# Editing a nanobody against citramalate synthase

The target was citramalate synthase, possibly a single domain of it: MDGFVRHQIEGASVEIDVVPVTPRGYCARFRIFRDASDKPEWHQVHVSDSVFDTPEEAEEAARSMAVEQVLAGGGS

The starting nanobody, numbered sequentially along the chain: QVQLQESGGGLVQAGGSLRLSCAVSGITVSRIPIYWYRQAPGKQRELVAIITPFGSTAYADSAKGRFTISRDNTKNTVYLQMDNLKPEDTAVYYCNAFVNRVDYWGQGTQVTVSS

Predicted structure:
């Protein structure tokens, strides 16, 4: 699952990256763009040593963390 | 088979409280994010609250300070506690999960807030 998936959440753009890990499983990271000039850093999905069984599970976990962060950041 | 079922809606006076329940079957509720949405007549469906698999929560601006999402893993159920309700909160409330590329929605529960 290489590459980035873009989403629109509450007026922000979110990119999600899901990668397979050795010996098995998937991990994910996300970053949030507030405007077109942003160069945000990646945020690892925060559960220490966590890997997901499927790429879809990893993607949805990362998406949910991005949604939480957008809402918690006070929106627009 | 994943199923979501909302309950707890009804008619309430402004300033009152309701607790909505989203009973989940077919999957362990603590393994997936759960969202609460609402849709008022003539309006787009809007996100109200989220609880992540990691237990963190967040709220739309219209709900902050009044609504609380929580999860009871022993009952496989997610709750939305709604306090200080206003007529503008009148809507059908839905719980939602996205599992294996499929969106699952409950049937919705009507909340009506009278002045």
């Amino acid at each position: 699952m290489d590459g980035f998936v873009r989403h629109q959440i509450e007026g922000a753009s979110v990119e999600i990256d899901v990668v397979p890990v050795t010996p098995r499983g998937y991990c994910a990271r996300f970053r949030i763009f507030r405007d077109a000039s942003d160069k945000p850093e990646w945020h690892q999905v925060h559960v220490s040593d966590s890997v997901f069984d499927t790429p879809e599970e990893a993607e949805e976990a990362a998406r949910s963390m991005a949604v939480e962060q957008v809402l918690a950041g006070g929106g627009s | 088979q994943v199923q979501l079922q909302e309950s707890g809606g009804g008619l309430v006076q402004a300033g009152g409280s309701l607790r909505l329940s989203c009973a989940v079957s077919g999957i362990t509720v603590s393994r997936i994010p759960i969202y609460w949405y609402r849709q008022a007549p003539g309006k787009q469906r809007e996100l109200v609250a989220i609880i992540t698999p990691f237990g963190s929560t967040a709220y739309a601006d219209s709900a902050k300070g009044r609504f609380t999402i929580s999860r009871d893993n022993t009952k496989n159920t997610v709750y939305l506690q709604m306090d200080n309700l206003k007529p503008e909160d009148t809507a059908v409330y839905y719980c939602n999960a996205f599992v294996n590329r499929v969106d699952y929605w409950g049937q919705g529960t009507q909340v009506t807030v009278s002045s």

All structures and effects on binding described here came from computer prediction, not from laboratory measurement.

## Step 1: R31I

With R31I, the nanobody was expected to be a weaker binder. Its Arg31, in CDR1, had only grazed the target's Glu57, yet the isoleucine variant could not be placed reliably. A positive charge near that acidic residue may have mattered more than the light contact suggested.

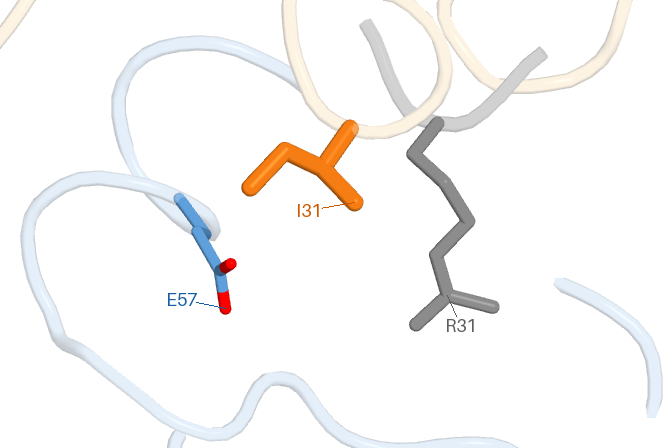
R31I near target Glu57, with the old side chain gray, the new one orange and target residues blue. The close-ups each come from a single predicted structure, whose polar contacts are dashed; only those that persist from model to model count as bonds in the text.

## Step 2: F54L

The calculation disfavored F54L. In CDR2, Phe54 had rested against the target's Val45, Val47 and Met65, and with leucine the binding mode became uncertain. The smaller side chain probably covered this hydrophobic patch less well than a flat ring.

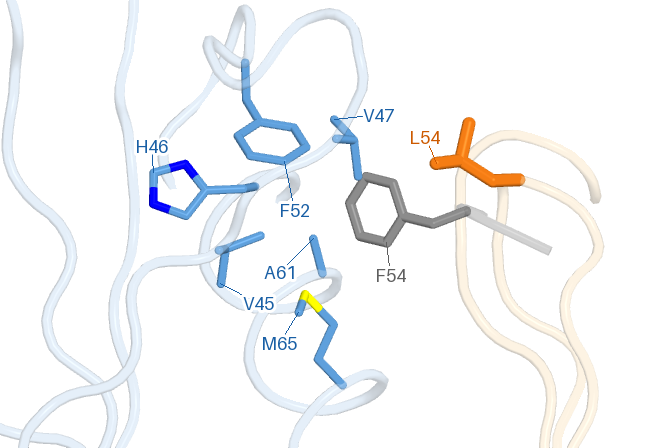
F54L with target Val45, Val47, Phe52, Ala61 and Met65.

## Step 3: I50W

I50W underperformed in silico. Ile50 of CDR2 had lain against Ser64 and Val67 on the target's helical face. Tryptophan gave no dependable complex, perhaps because its double ring needed more room than was available.

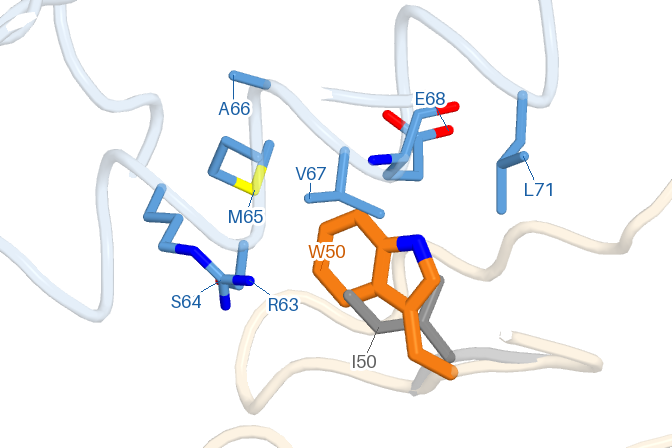
I50W, overlaid on the earlier design's pose, with target Ser64, Val67, Glu68 and Leu71.

## Step 4: R101G

The R101G swap was disfavored by the calculation. Arg101 in CDR3 had leaned on the target's Glu56, whereas the glycine variant had no well-defined placement. Losing a positive side chain beside an acidic surface, or loosening the loop, could explain this.

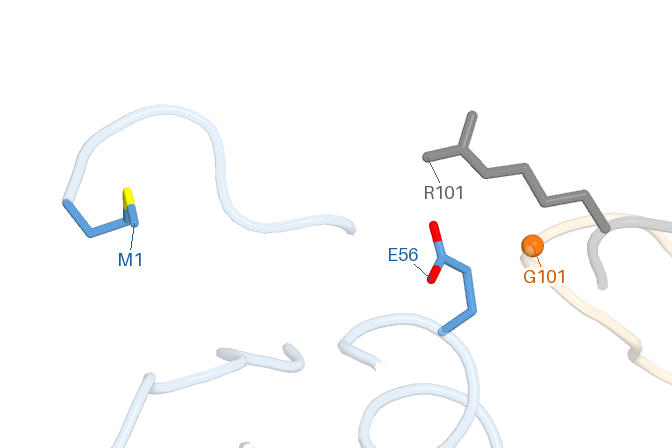
R101G with target Met1 and Glu56.

## Step 5: P33K

P33K was expected to give a weaker binder. Pro33 in CDR1 had sat against the target's Glu60 and Ser64, and lysine left the docking in doubt. Its charge might have suited Glu60, but its length probably did not fit. The starting design remained the baseline.

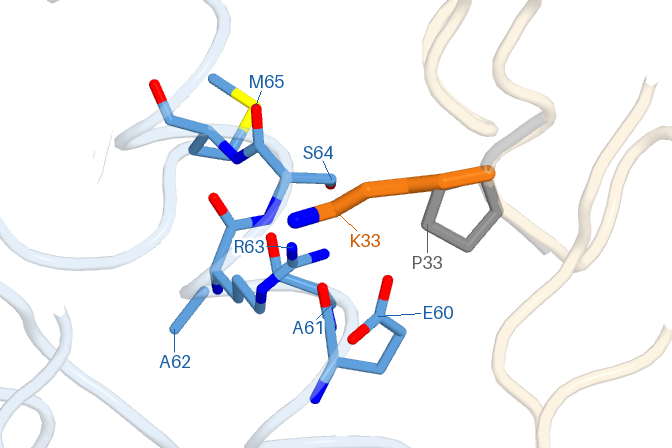
P33K, overlaid on the earlier design's pose, with target Glu60, Ala61, Arg63 and Ser64.

## Step 6: F98Y

F98Y outperformed the baseline in silico. Phe98 in CDR3 had contacted the target's Glu60, while tyrosine lay against His7 and Arg63 and hydrogen-bonded to Glu59. The added hydroxyl plausibly anchored the ring on this polar surface.

Elsewhere, the backbone of the binder's Asn100 gained a hydrogen bond to Glu60, and Arg101 reached Glu59. The binder's Phe54 exchanged Val45 for Ala61, and Thr52 lost touch with Met65. The swap was carried forward.

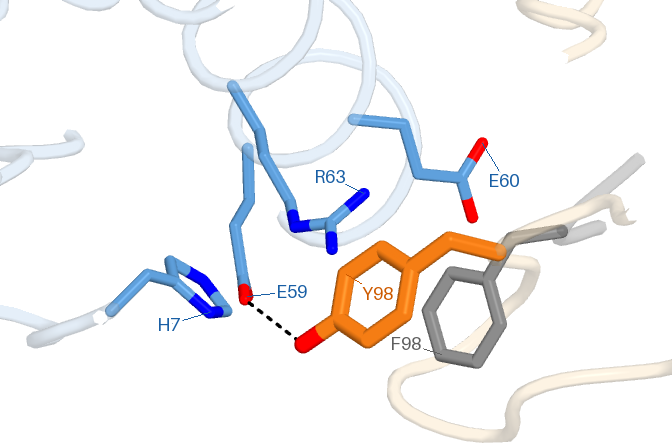
F98Y with target His7, Glu59, Glu60 and Arg63.

## Step 7: I50V

The calculation favored I50V, which joined the baseline. Isoleucine had touched the target's Ser64 and Val67. Valine kept Val67, and the binder's Tyr35 now settled against Ser64. Together with the tryptophan result, this suggested a tight space best filled by a compact side chain.

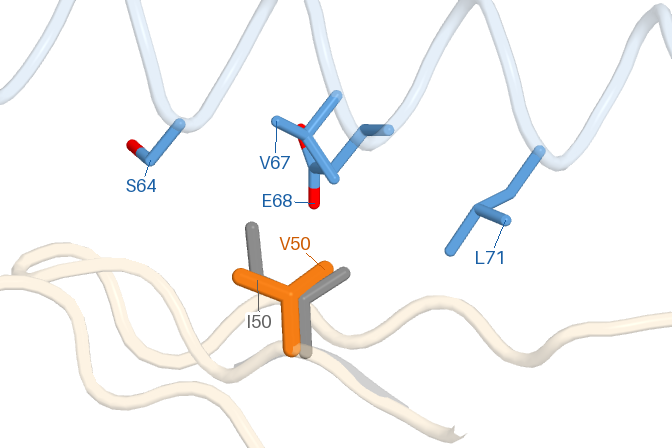
I50V with target Ser64, Val67, Glu68 and Leu71.

## Step 8: A58M + Y59K

A58M + Y59K was expected to be a much weaker binder. In CDR2, Ala58 had nestled against the target's Glu68 and Leu71, while Tyr59 had just brushed Leu71. The variant had no trustworthy placement. Crowding by methionine was plausible, but could not be separated from the effect of lysine.

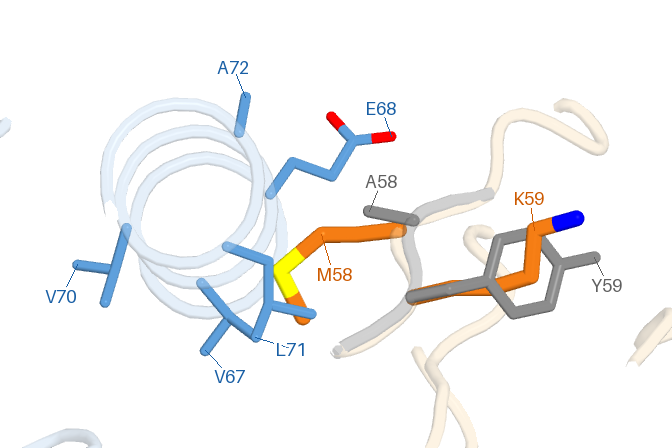
A58M + Y59K, overlaid on the earlier design's pose, with target Val67, Glu68, Leu71 and Ala72.

## Step 9: A58Q

A58Q underperformed by a wide margin in silico. Alanine's fit against the target's Glu68 and Leu71 gave way to an uncertain binding mode. Both variants with a longer residue here had fared poorly, suggesting room for little more than a methyl group.

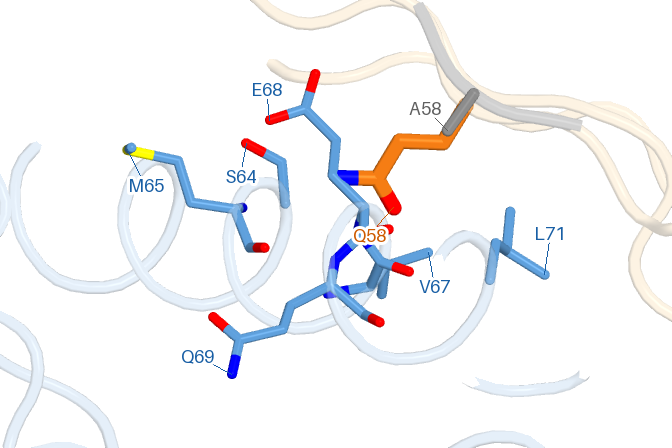
A58Q, overlaid on the earlier design's pose, with target Val67, Glu68 and Leu71.

## Step 10: P53M

With P53M, the design was expected to be a stronger binder. Pro53 in CDR2 had hardly reached the target's Ser64, whereas methionine lay across Glu60 and Ala61. Its flexible, nonpolar chain probably covered surface that proline had left open. This design became the baseline.

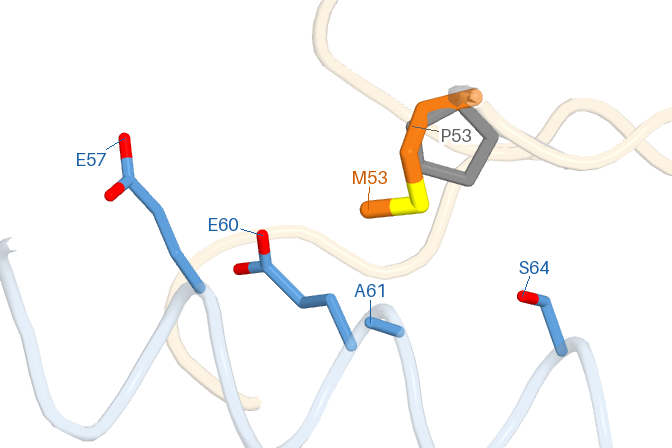
P53M with target Glu57, Glu60, Ala61 and Ser64.

## Step 11: P33A + N100R

P33A + N100R was favored by the calculation, and both swaps were kept. Pro33 had pressed on the target's Glu60 and Ser64, but alanine only skimmed Ser64. In CDR3, Arg100 retained asparagine's contact with Glu56 and its backbone hydrogen bond to Glu60.

These contacts did not explain the gain. Extra positive charge near the glutamates or a less constrained CDR1 might have helped, but neither swap was tested alone.

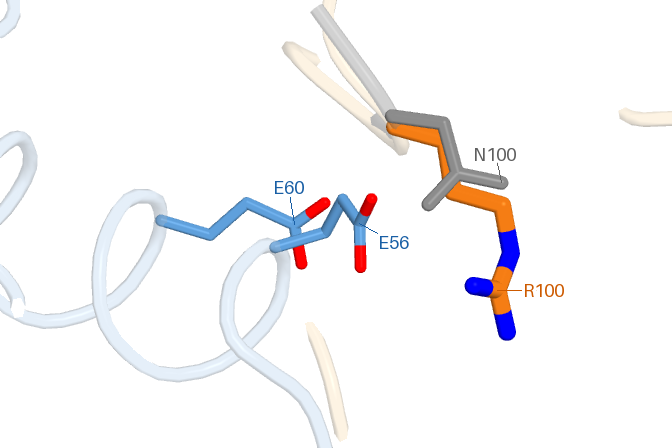
N100R with target Glu56 and Glu60.

## Step 12: Y35Q + F54L

The calculation strongly disfavored Y35Q + F54L. Tyr35 in CDR1 had hydrogen-bonded to the target's Arg63 and rested on Ser64 and Val67, while glutamine scarcely reached Arg63 and Val67. Phe54 had contacted the target's Phe52, Ala61 and Met65, but leucine met only Val47.

The binder's Asp103 gained a salt bridge to Arg63 and its Ala33 moved against Ser64, evidently without compensating. F54L had already been disfavored alone on the starting design, so it probably contributed, while the share of Y35Q stayed unknown.

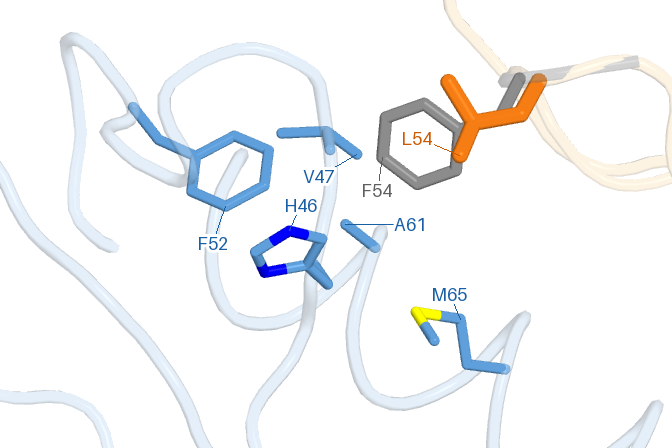
F54L with target Val47, Phe52, Ala61 and Met65.

## Step 13: Y35W

Y35W was expected to make a far weaker binder. Tyrosine had fitted against the target's Arg63, Ser64 and Val67, but with tryptophan no reliable complex emerged. The wider ring was probably too bulky for this spot.

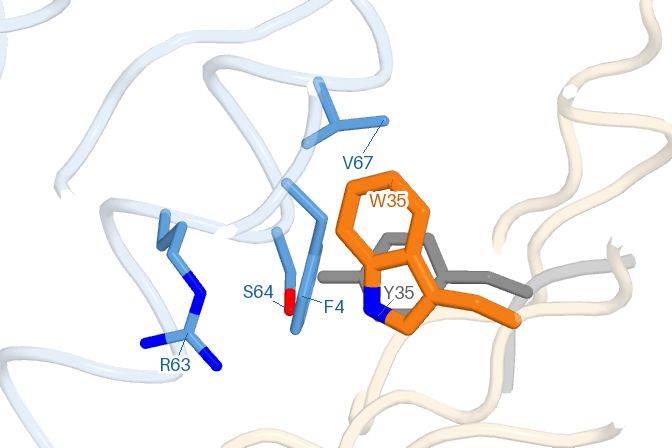
Y35W with target Phe4, Arg63, Ser64 and Val67.

## Step 14: Y35M

Y35M performed about as well as the baseline in silico and was not adopted. Methionine lost tyrosine's hydrogen bond to the target's Arg63 and only lightly touched Arg63 and Val67. Meanwhile, the binder's Val50 reached Leu71 and its Met53 reached Ser64. The hydrogen bond therefore seemed dispensable, perhaps because neighboring packing made up for it.

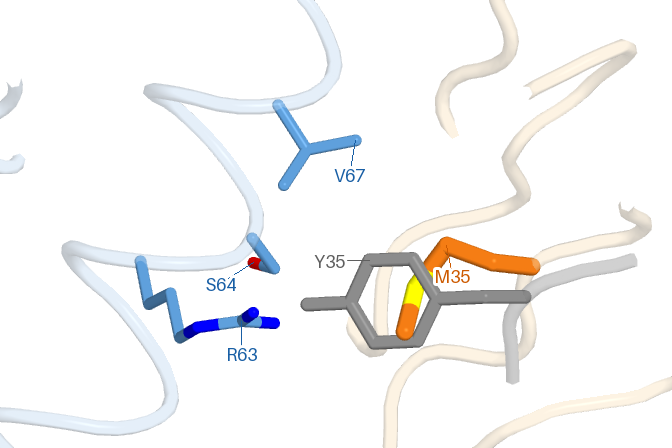
Y35M with target Arg63, Ser64 and Val67.

## Step 15: T52N

The calculation was essentially indifferent to T52N, so the baseline stood. Thr52 in CDR2 had rested on the target's Ser64, whereas asparagine hydrogen-bonded to Glu68. However, the binder's Val50 lost its contact with Glu68, and Phe54 parted from Met65. The new bond and the lost packing may have canceled out.

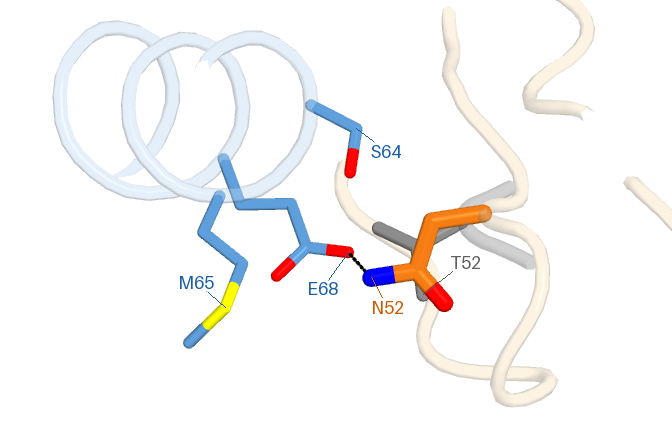
T52N with target Ser64, Met65 and Glu68.

## Step 16: Y98R + V99S

Y98R + V99S underperformed severely in silico. In CDR3, Tyr98 had contacted the target's His7, Glu59 and Arg63 and hydrogen-bonded to Glu59, while Val99 had only grazed Glu60. The variant could not be docked with confidence. Losing the ring and putting a positive charge near Arg63 was a likely cause, although serine may also have played a part.

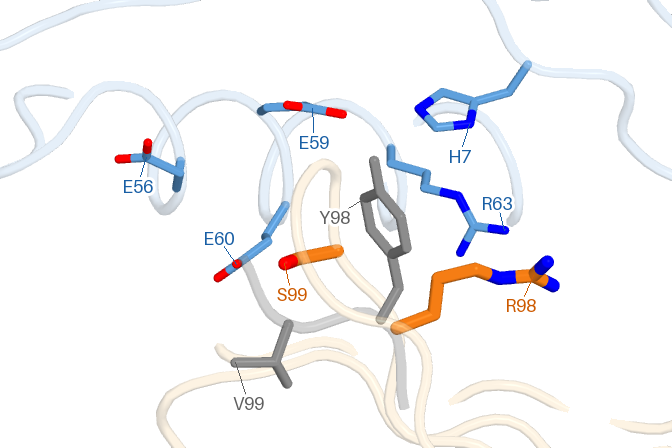
Y98R + V99S, overlaid on the earlier design's pose, with target His7, Glu59, Glu60 and Arg63.

## Step 17: T57L

With T57L, the nanobody was expected to bind about as strongly as before, and the swap was not retained. Threonine and leucine at this CDR2 position both made only glancing contact with the target's Glu68, though the binder's Val50 lost its own contact there. The position appeared peripheral.

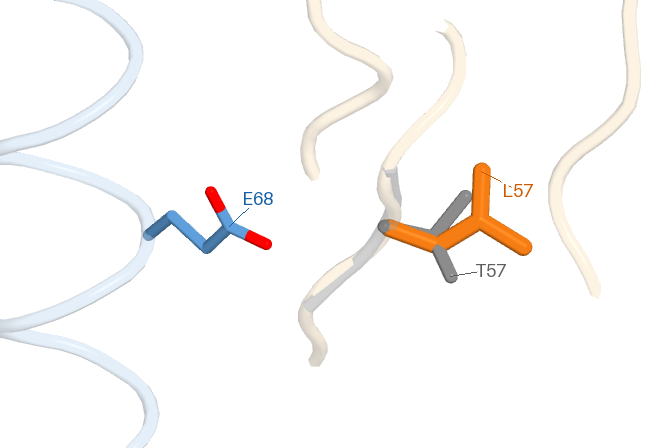
T57L near target Glu68.

## Step 18: V50H + R100N

V50H + R100N was heavily disfavored by the calculation. Histidine kept valine's contacts with the target's Val67 and Glu68 and added packing and a hydrogen bond at Ser64, which the binder's Tyr35 no longer touched. Asn100 made the same contacts with Glu56 and Glu60 as arginine had. Burying a larger polar ring, removing a positive charge, or both could have outweighed the new bond.

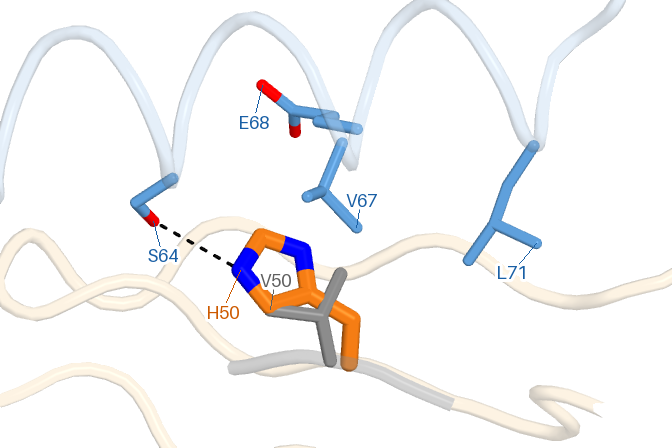
V50H with target Ser64, Val67, Glu68 and Leu71.

## The final design

The best design was the baseline reached in step 11, carrying P33A + I50V + P53M + F98Y + N100R. Its interface was modelled with confidence, and it was expected to be a far stronger binder than the starting nanobody.

Its sequence: QVQLQESGGGLVQAGGSLRLSCAVSGITVSRIAIYWYRQAPGKQRELVAVITMFGSTAYADSAKGRFTISRDNTKNTVYLQMDNLKPEDTAVYYCNAYVRRVDYWGQGTQVTVSS

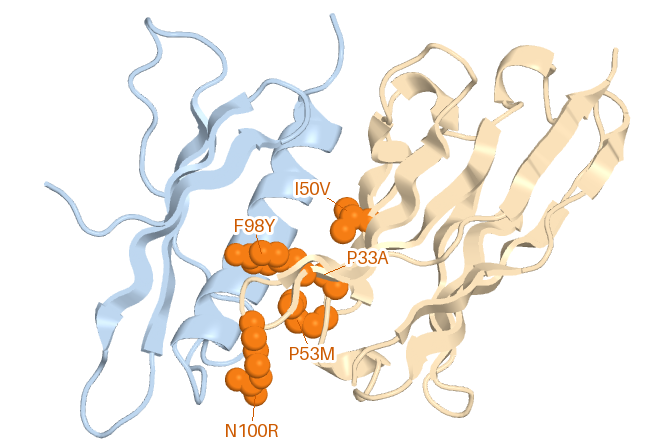
The whole final complex, with the target pale blue, the binder pale orange and side chains that differ from the start as orange spheres.

## What this target wanted from a binder

Along the target's acidic stretch from Glu56 to Glu60, the predictions favored arginines on the binder. In the final model, Arg31 formed a salt bridge with Glu57 and Arg101 with Glu59. Arg100 lay against Glu56, although its individual benefit was never isolated. Nearby, position 98 did best with tyrosine, which combined ring packing with a hydrogen bond to Glu59.

Further along the helical face, the predictions favored nonpolar side chains matched to the available space. The binder's Met53 covered Glu60 and Ala61, and its Phe54 met the target's Phe52, Ala61 and Met65. Small residues suited the surface around Val67, Glu68 and Leu71, with valine at binder position 50 and alanine at 58. Position 35 accepted tyrosine or methionine, while 52 and 57 tolerated the swaps tried. At the edge, the framework's Leu47 and Asp61 hydrogen-bonded to the target's Glu10 and Gly75, but were never varied.

The predictions argued against tryptophan at binder positions 35 and 50, long side chains at 33 and 58, leucine in place of Phe54, and removal of Arg31 or Arg101. A new hydrogen bond or salt bridge was not enough to improve a design when packing was lost elsewhere.